# Design review: a minibinder against a Peribacillus deserti DUF2642 protein

The starting design was an 89-residue minibinder that laid a helix and a strand against a DUF2642 domain-containing protein from Peribacillus deserti. All structures and binding effects here, however plausible, were computed rather than measured.

Target: MAGGRSSSSNTGGGSMDSPSGRARLAFREFLQQSVGKRALFLTAEFPFLYIGEILEIIEDYVRVAVDTTEQPVFEDRNWIIHIDAIQVLYIETEGFPKIPELKD

Starting design: QEYEERLIKAFKILKEIIEKAVEESKDDLSLELEVDEEDEGEILFINFEKPDGPPLRFFFKAESPEERKFFKSIKEAAKKKIEKKKKKQ

Here is the predicted structure of the unmutated complex.
């Protein structure tokens, strides 16, 4: 069971030299390379499933300009998400299918 | 419960995207799996390679047995679609 009081999916790792620490660093670098791109996110915390543009990565956090959610009231907002809360990520890439619209 | 519904919805969306990528691609596609079980979580990279560009990658982080099941289901569905397309060519 994860320790700590941060987001529920955070394992509270204290081991930066572990394989999980290296995986997180590689994931953060991938996110850096994806700044400016539109992405589908599934996160462990509300609003869970949404589409937005990756604006910047600050340490272990991602700032996302959310453009589409299942609940439109949250659209057009910047969200700050801990990278450990991201469970699924799909980066919209030239030459591949666009992310379909989410239903209300 | 709400999270599980959204996980299933995300799975359906990703499956649809993968199926379209296989259908629309005229190039050879490859599927690579990177799994790191030592991290107490699995990160899957599904790579679709094109001659002119970066691969299309999906990142999954599975923290529960149920999430791992969904994750592997996406991988297997992608493998089947790629295999079927190559047989029909």

Binder strand 3 paired with the target's strand at Q87 and L89. Helix 1 lay across target L40, L42, V88 and Y90, made salt bridges to target E70, and reached the target loop around F96. Each trial mutated the best binder so far, called the reference.

## Strand 3 and its neighbors

Trial 1 made F59K/E63K. Binder F59 lay against target F27 and L89, and E63 grazed target Q87. When the pair was modeled, the complex was destabilized. No reliable pose emerged, but lysine's charge probably suited that hydrophobic patch poorly.

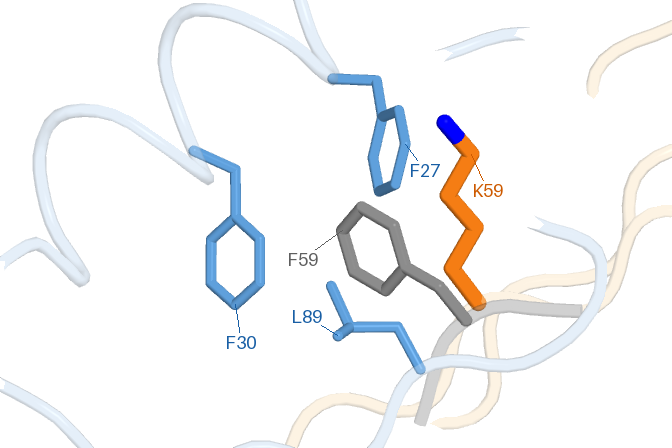
F59K overlaid on the earlier pose near target F27, F30 and L89, with the old side chain gray, the new orange and target residues blue. The close-ups each come from a single predicted structure, whose polar contacts are dashed; the discussion ignores those that don't recur across predictions.

Trial 2 made F48Y/F59L/K61S. Besides F59, this changed binder F48, which touched target F96, and K61, which bonded to the backbone of target D84 and Q87. The variant was predicted to bind more loosely and could not be placed confidently. Losing the ring at position 59 may have contributed.

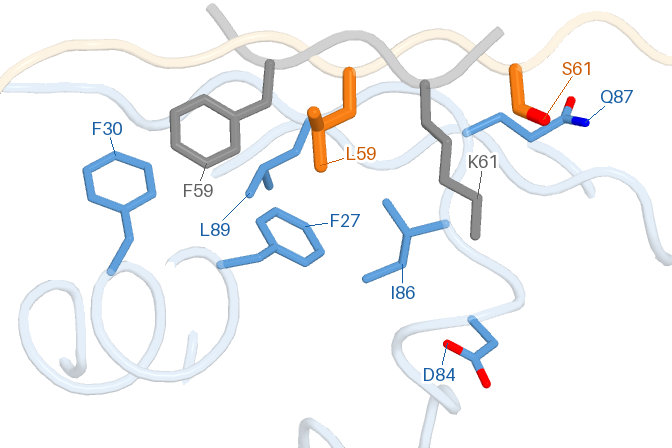
F59L and K61S near target F27, D84, Q87 and L89.

Trial 3 made K50R/L56Y. Both original residues touched target F96; K50 also bonded to the target G95 backbone, and L56 met target Y90. Under these mutations, predicted binding was worse. The pose was uncertain, so crowding by the larger side chains is only a guess.

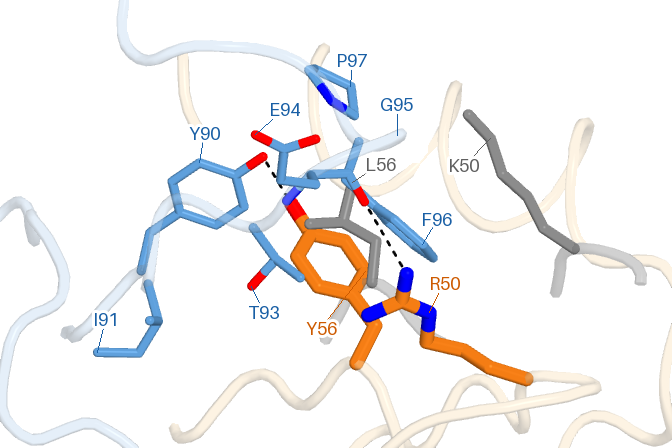
L56Y and K50R near target Y90, G95 and F96.

Trial 4 made K20D/F59I, at binder contacts with target P97 and with target F27 and L89, respectively. Here the pair lowered computed binding and left no dependable pose. Isoleucine may have covered the patch less well than phenylalanine, though K20D could also have been responsible.

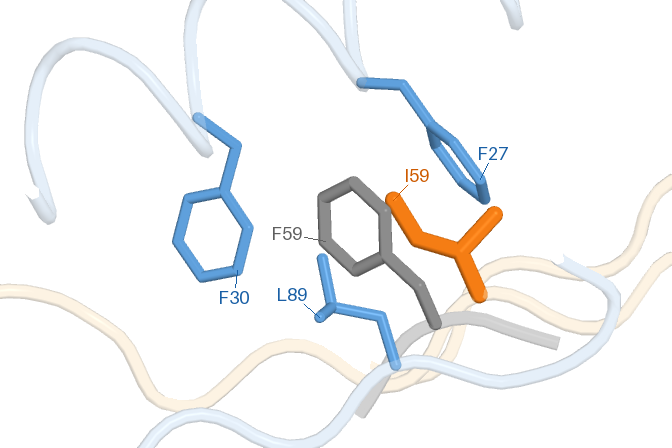
F59I near target F27, F30 and L89.

Trial 5 made P54T/F59Y, changing the same phenylalanine and a proline that skimmed target F96. In the model, the stability of the complex was essentially unaffected. T54 settled against target F96, while Y59 kept the old contacts and added target I86 and Q87. Tyrosine seemed tolerated, but the starting design remained the reference.

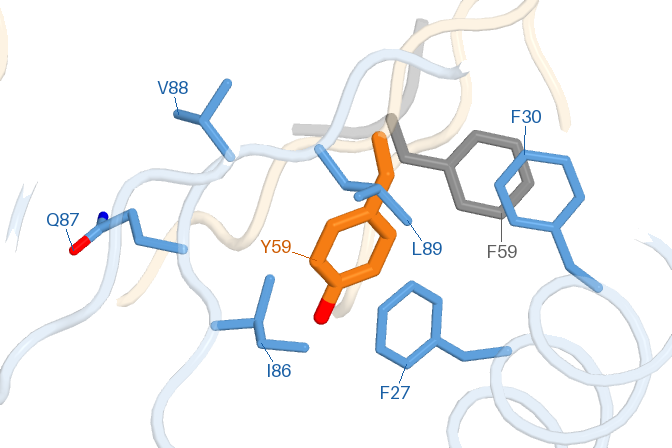
F59Y near target F27, I86, Q87 and L89.

## The binder sheet and the contacts around target Q87

Trial 6 made D36Y/L56M. Binder D36, on strand 1, only brushed target P19, while L56 rested on target Y90 and F96. This binder was predicted to be tighter and became the reference. Y36 reached target A23 and A26, and M56 kept leucine's partners. Binder F45 also gained target A26 and F30, and binder L29 gained target F96. Wider hydrophobic coverage plausibly helped, although neither mutation was tested alone.

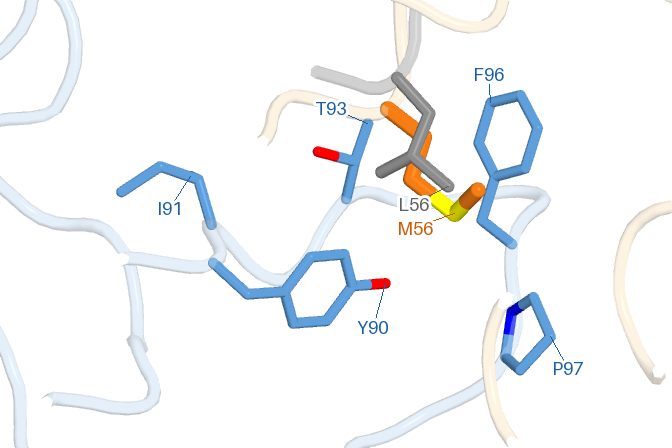
L56M near target Y90 and F96.

Trial 7 made Y3H/E67R, replacing residues that each hydrogen-bonded to target Q87. Under this pair, predicted binding was about the same, and the reference stayed. H3 kept its bond and touched target L42, whereas R67 hardly reached target Q87. The bond from position 67 looked dispensable.

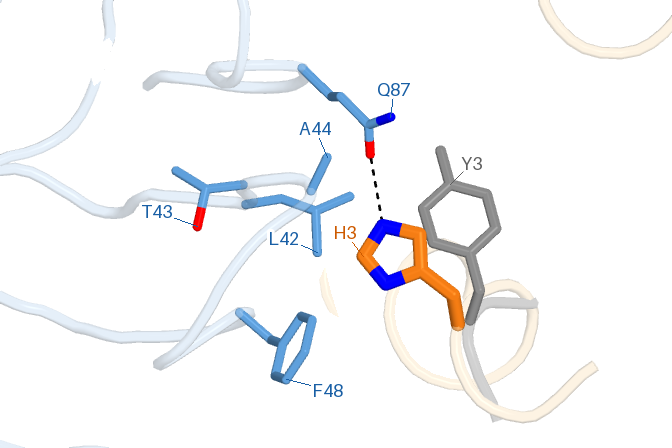
Y3H near target L42 and Q87.

Trial 8 made Y36H/F60R. Binder Y36 covered target A23 and A26, and F60 sat on target V88. Here the mutations sharply lowered computed binding, with no trustworthy pose. Burying arginine against valine was a likely cost, and histidine may have covered the alanines less well.

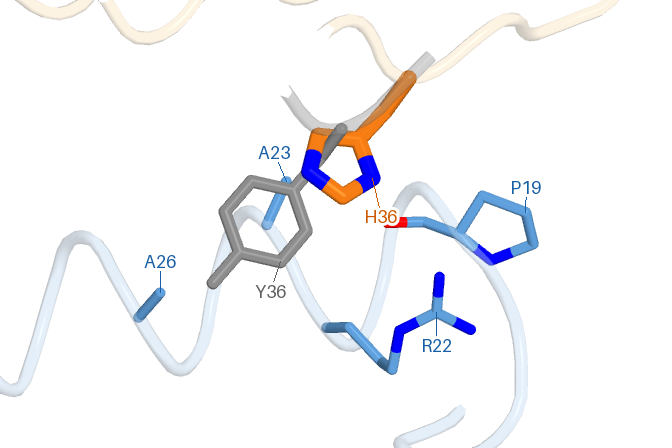
Y36H near target P19, R22, A23 and A26.

Trial 9 made L29W/M56V. Both original residues touched target F96, and M56 also met target Y90. When these were modeled, the complex was strongly destabilized. Both replacements still touched target F96, but V56 traded target Y90 for T93, and binder Y3, I13 and F45 lost contacts. A bulky tryptophan and a short, branched valine may together have shifted the binder.

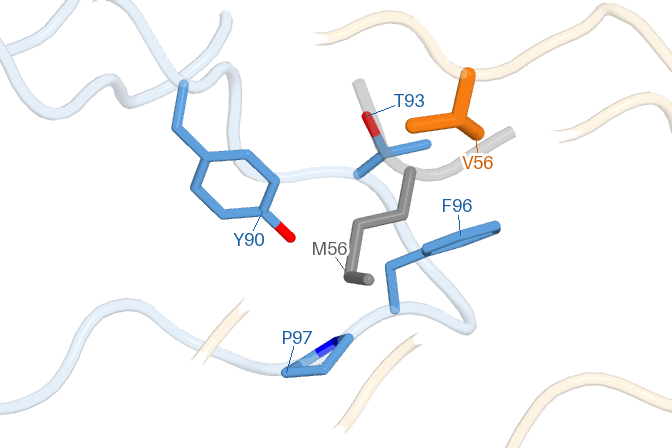
M56V near target Y90, T93 and F96.

Trial 10 made I43W/K50T. Binder I43 touched target A23, and K50 held target G95 and F96. The prediction was a looser binder. W43 added target R24, but T50 lost the bond to the target backbone and most of its contact with target F96. Threonine was probably too short to take over lysine's role.

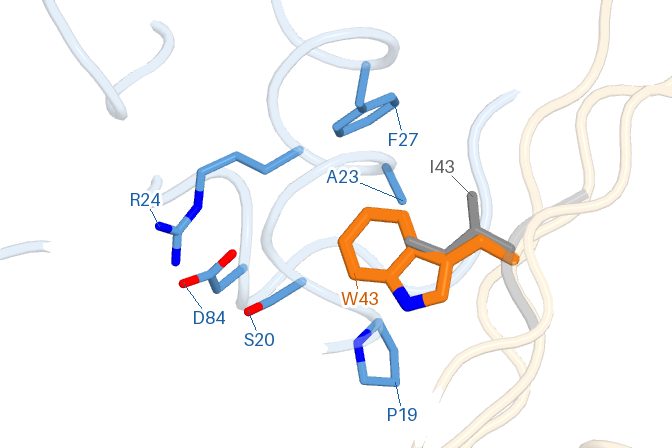
I43W near target A23 and R24.

Trial 11 made G41E/F59Y. Binder G41 had no lasting target contact, and F59 lay against target F27, I86 and L89. Under these mutations, predicted binding was better, and the variant became the reference. Y59 kept the same partners and E41 found none, so the contacts did not explain the gain. F59Y had been part of a neutral pair in trial 5, suggesting that G41E or the changed background mattered.

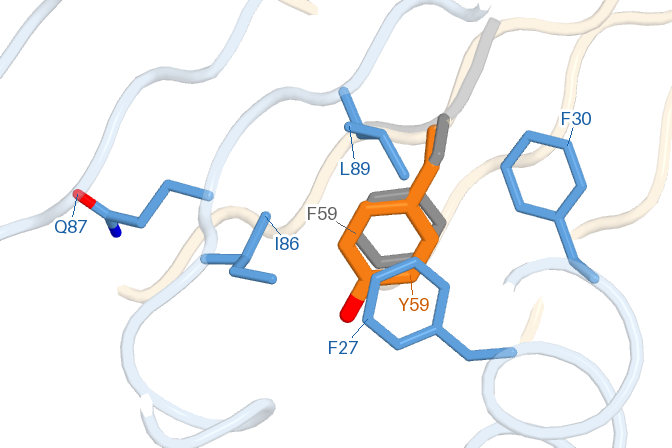
F59Y near target F27, I86 and L89.

## Helix 1 and the loops facing target F96

Trial 12 made Y3F/K20R. Binder Y3 hydrogen-bonded to target Q87, and K20 leaned on target P97. Here the pair kept computed binding steady and was not retained. F3 lost the bond but touched target L42 and Q87, and R20 stayed on target P97. The tyrosine hydroxyl appeared unnecessary.

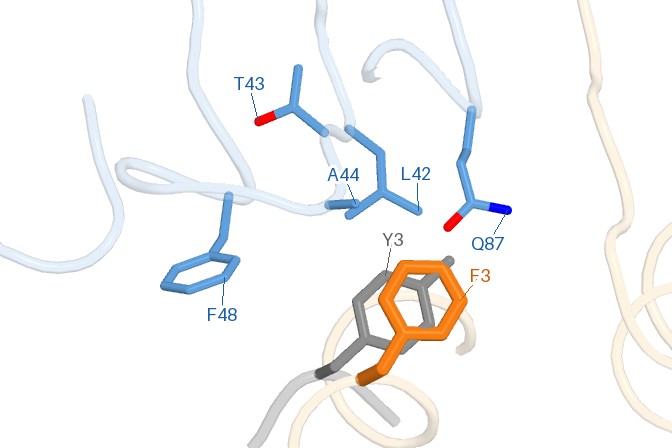
Y3F near target L42 and Q87.

Trial 13 made E16L/P54S. Binder E16 grazed target P100, and P54 rested on target T93. The modeled complex was greatly destabilized. L16 made no lasting contact, S54 only skimmed target F96, and binder Y3, Y36 and F45 lost contacts. Serine may have loosened the loop, but threonine had been tolerated there in trial 5, so the cause remained unclear.

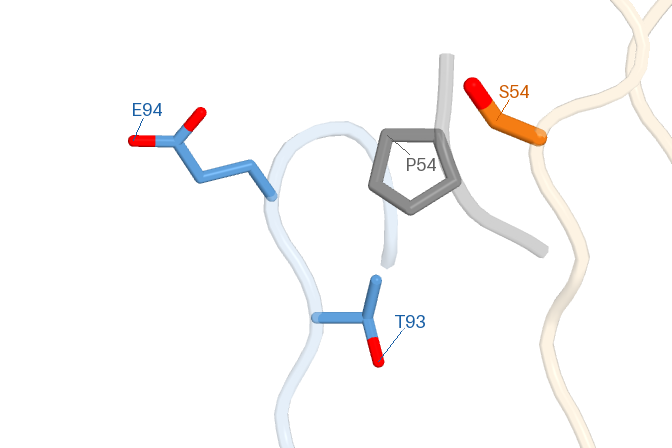
P54S near target T93 and E94.

Trial 14 made K20R/E49I/K75I. Of the original residues, only K20 steadily touched the target, at P97. The binder was predicted to be tighter and became the reference. R20 kept that contact, and neither isoleucine engaged the target. Binder R57, however, gained a hydrogen bond to target Q33 and backbone pairing with target I91. Since K20R had appeared in a neutral pair, the isoleucines may have acted indirectly, perhaps by steadying the binder's fold.

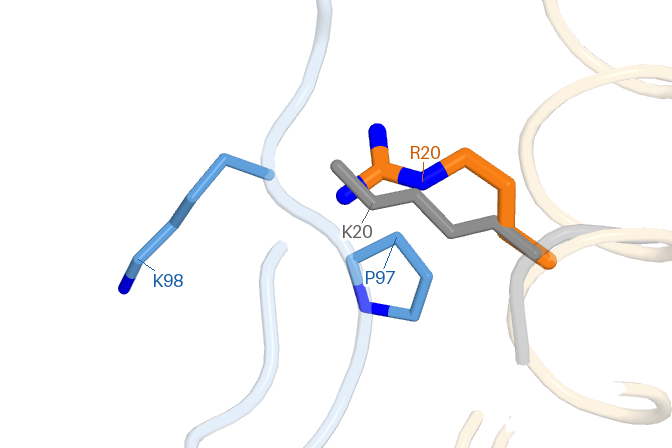
K20R near target P97 and K98.

Trial 15 made S25I/P55F. Binder S25 had no regular target partner, and P55 lightly touched target T93 and F96. Under this pair, predicted binding was far worse. I25 reached target F96 while binder A21 and L29 lost it, and F55 stayed peripheral. The bond from binder R57 to target Q33 also disappeared. Isoleucine may have displaced better contacts, or removing proline may have disturbed the entry to strand 3.

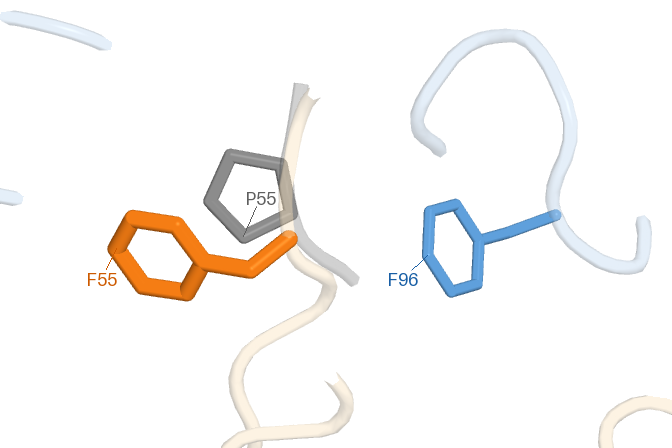
P55F near target F96.

## The helices and strand 3 around target E70 and Q87

Trial 16 made Y3F/R6N/P55F. Binder Y3 bonded to target Q87, R6 touched target F48 and L49 and formed a salt bridge with target E70, and P55 skimmed target T93 and F96. Here the mutations lowered computed binding. F3 packed broadly without its hydrogen bond, N6 lost the salt bridge, and F55 gained nothing. Binder R57 again lost target Q33, casting suspicion on the shared P55F, though the missing charge could also have mattered.

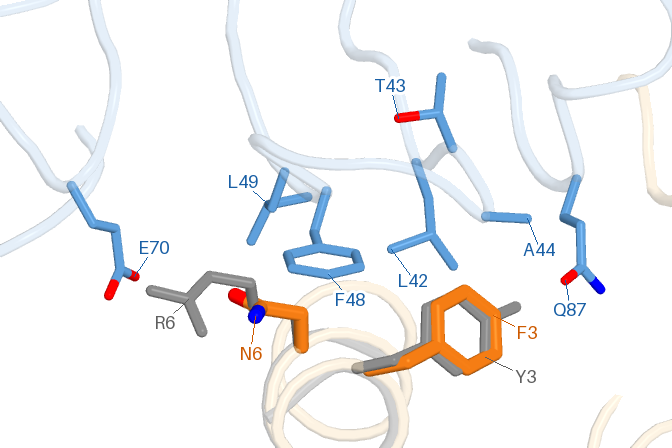
Y3F and R6N near target F48, L49, E70 and Q87.

Trial 17 made E2D/E67M. Binder E2 brushed target F48, and E67 bonded to target Q87. When the pair was modeled, the complex was about as stable, and the reference stayed. Neither new residue held the target, but binder E63 picked up a bond to target Q87, possibly compensating.

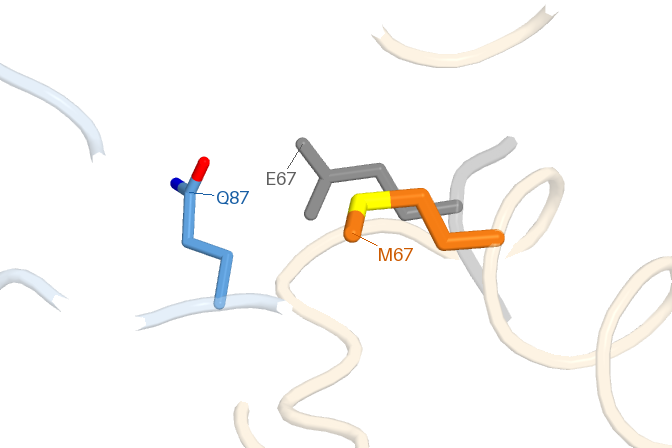
E67M near target Q87.

Trial 18 made K9N/L14N. Binder K9 touched target L49 and L102 and formed a salt bridge with target E70, while L14 lay on target V88 and Y90. The variant was predicted to be on par with the reference and was not kept. Both asparagines made only glancing contacts. Binder F11 moved onto target V88 and binder Y59 onto target Q87, which may have offset the losses.

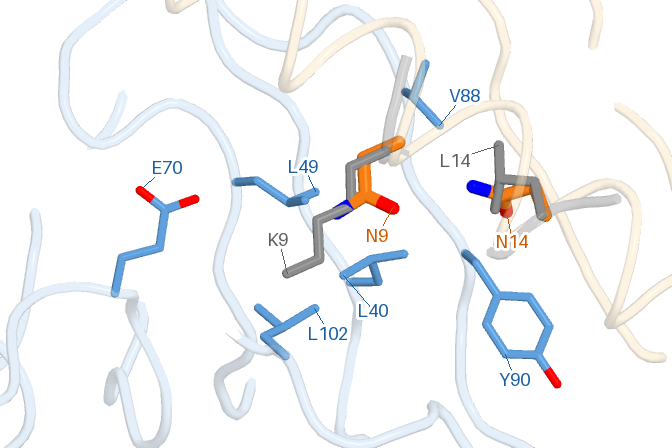
K9N and L14N near target L49, E70, V88 and Y90.

Trial 19 made F11H/K50M/Y59H. Binder F11 grazed target V88, K50 held target G95 and F96, and Y59 covered target F27, F30, I86 and L89. Under these mutations, predicted binding was much worse. H11 had no lasting contact, and M50 kept target F96 but could not bond to the backbone. H59 preserved the strand pairing but no longer packed against target I86 and L89, and binder R57 lost target Q33. The smaller, more polar ring and the missing bonds were all plausible costs.

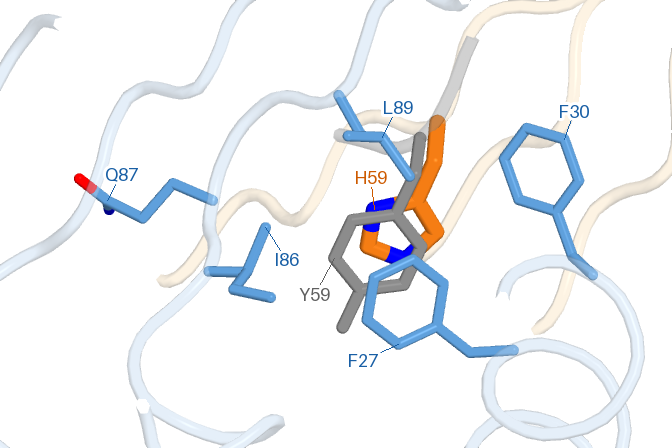
Y59H near target F27, F30, I86 and L89.

## The interface as a whole

The best design was the reference from trial 14, carrying K20R/D36Y/G41E/E49I/L56M/F59Y/K75I. It was predicted to bind far better than the start, with a confidently modeled interface.

Final design: QEYEERLIKAFKILKEIIERAVEESKDDLSLELEVYEEDEEEILFINFIKPDGPPMRFYFKAESPEERKFFKSIIEAAKKKIEKKKKKQ

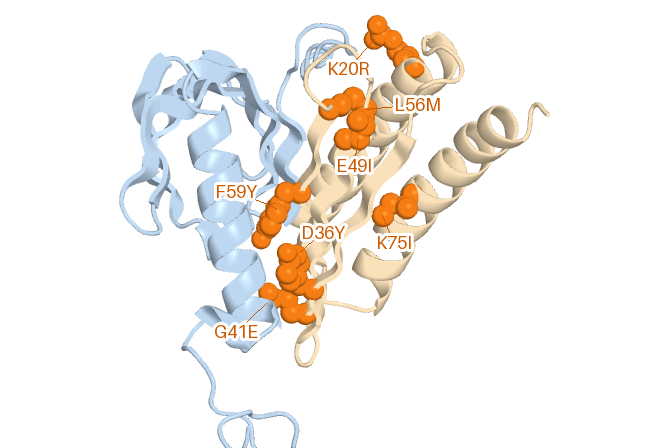
The final complex, with the target pale blue, the binder pale orange and mutated side chains as orange spheres.

The predictions favor a binder strand whose positions 57, 59 and 61 pair with the backbone of target I91, L89 and Q87, with hydrophobic side chains on both faces. Binder position 59 appears to want phenylalanine or tyrosine against target F27 and L89, with F58 and F60 covering target Y90 and V88. At the target loop, the favored binder residues are leucine or methionine at 56 and a lysine at 50 that reaches the target G95 backbone. Binder Y36 and F45 extend aromatic coverage onto the target helix, and positions outside the interface may help indirectly.

Helix 1 covers target L40 and L42 with nonpolar side chains at 7, 10 and 13, and its R6 salt bridge may be worth keeping. Binder positions 3, 9, 14 and 67 accepted substitutions at little predicted cost. Because every trial combined mutations, individual assignments remain inferences, but the predictions argue against charge at 59 or 60, aliphatic residues or histidine at 59, valine or tyrosine at 56, replacing K50 or P55, and extra bulk around target F96.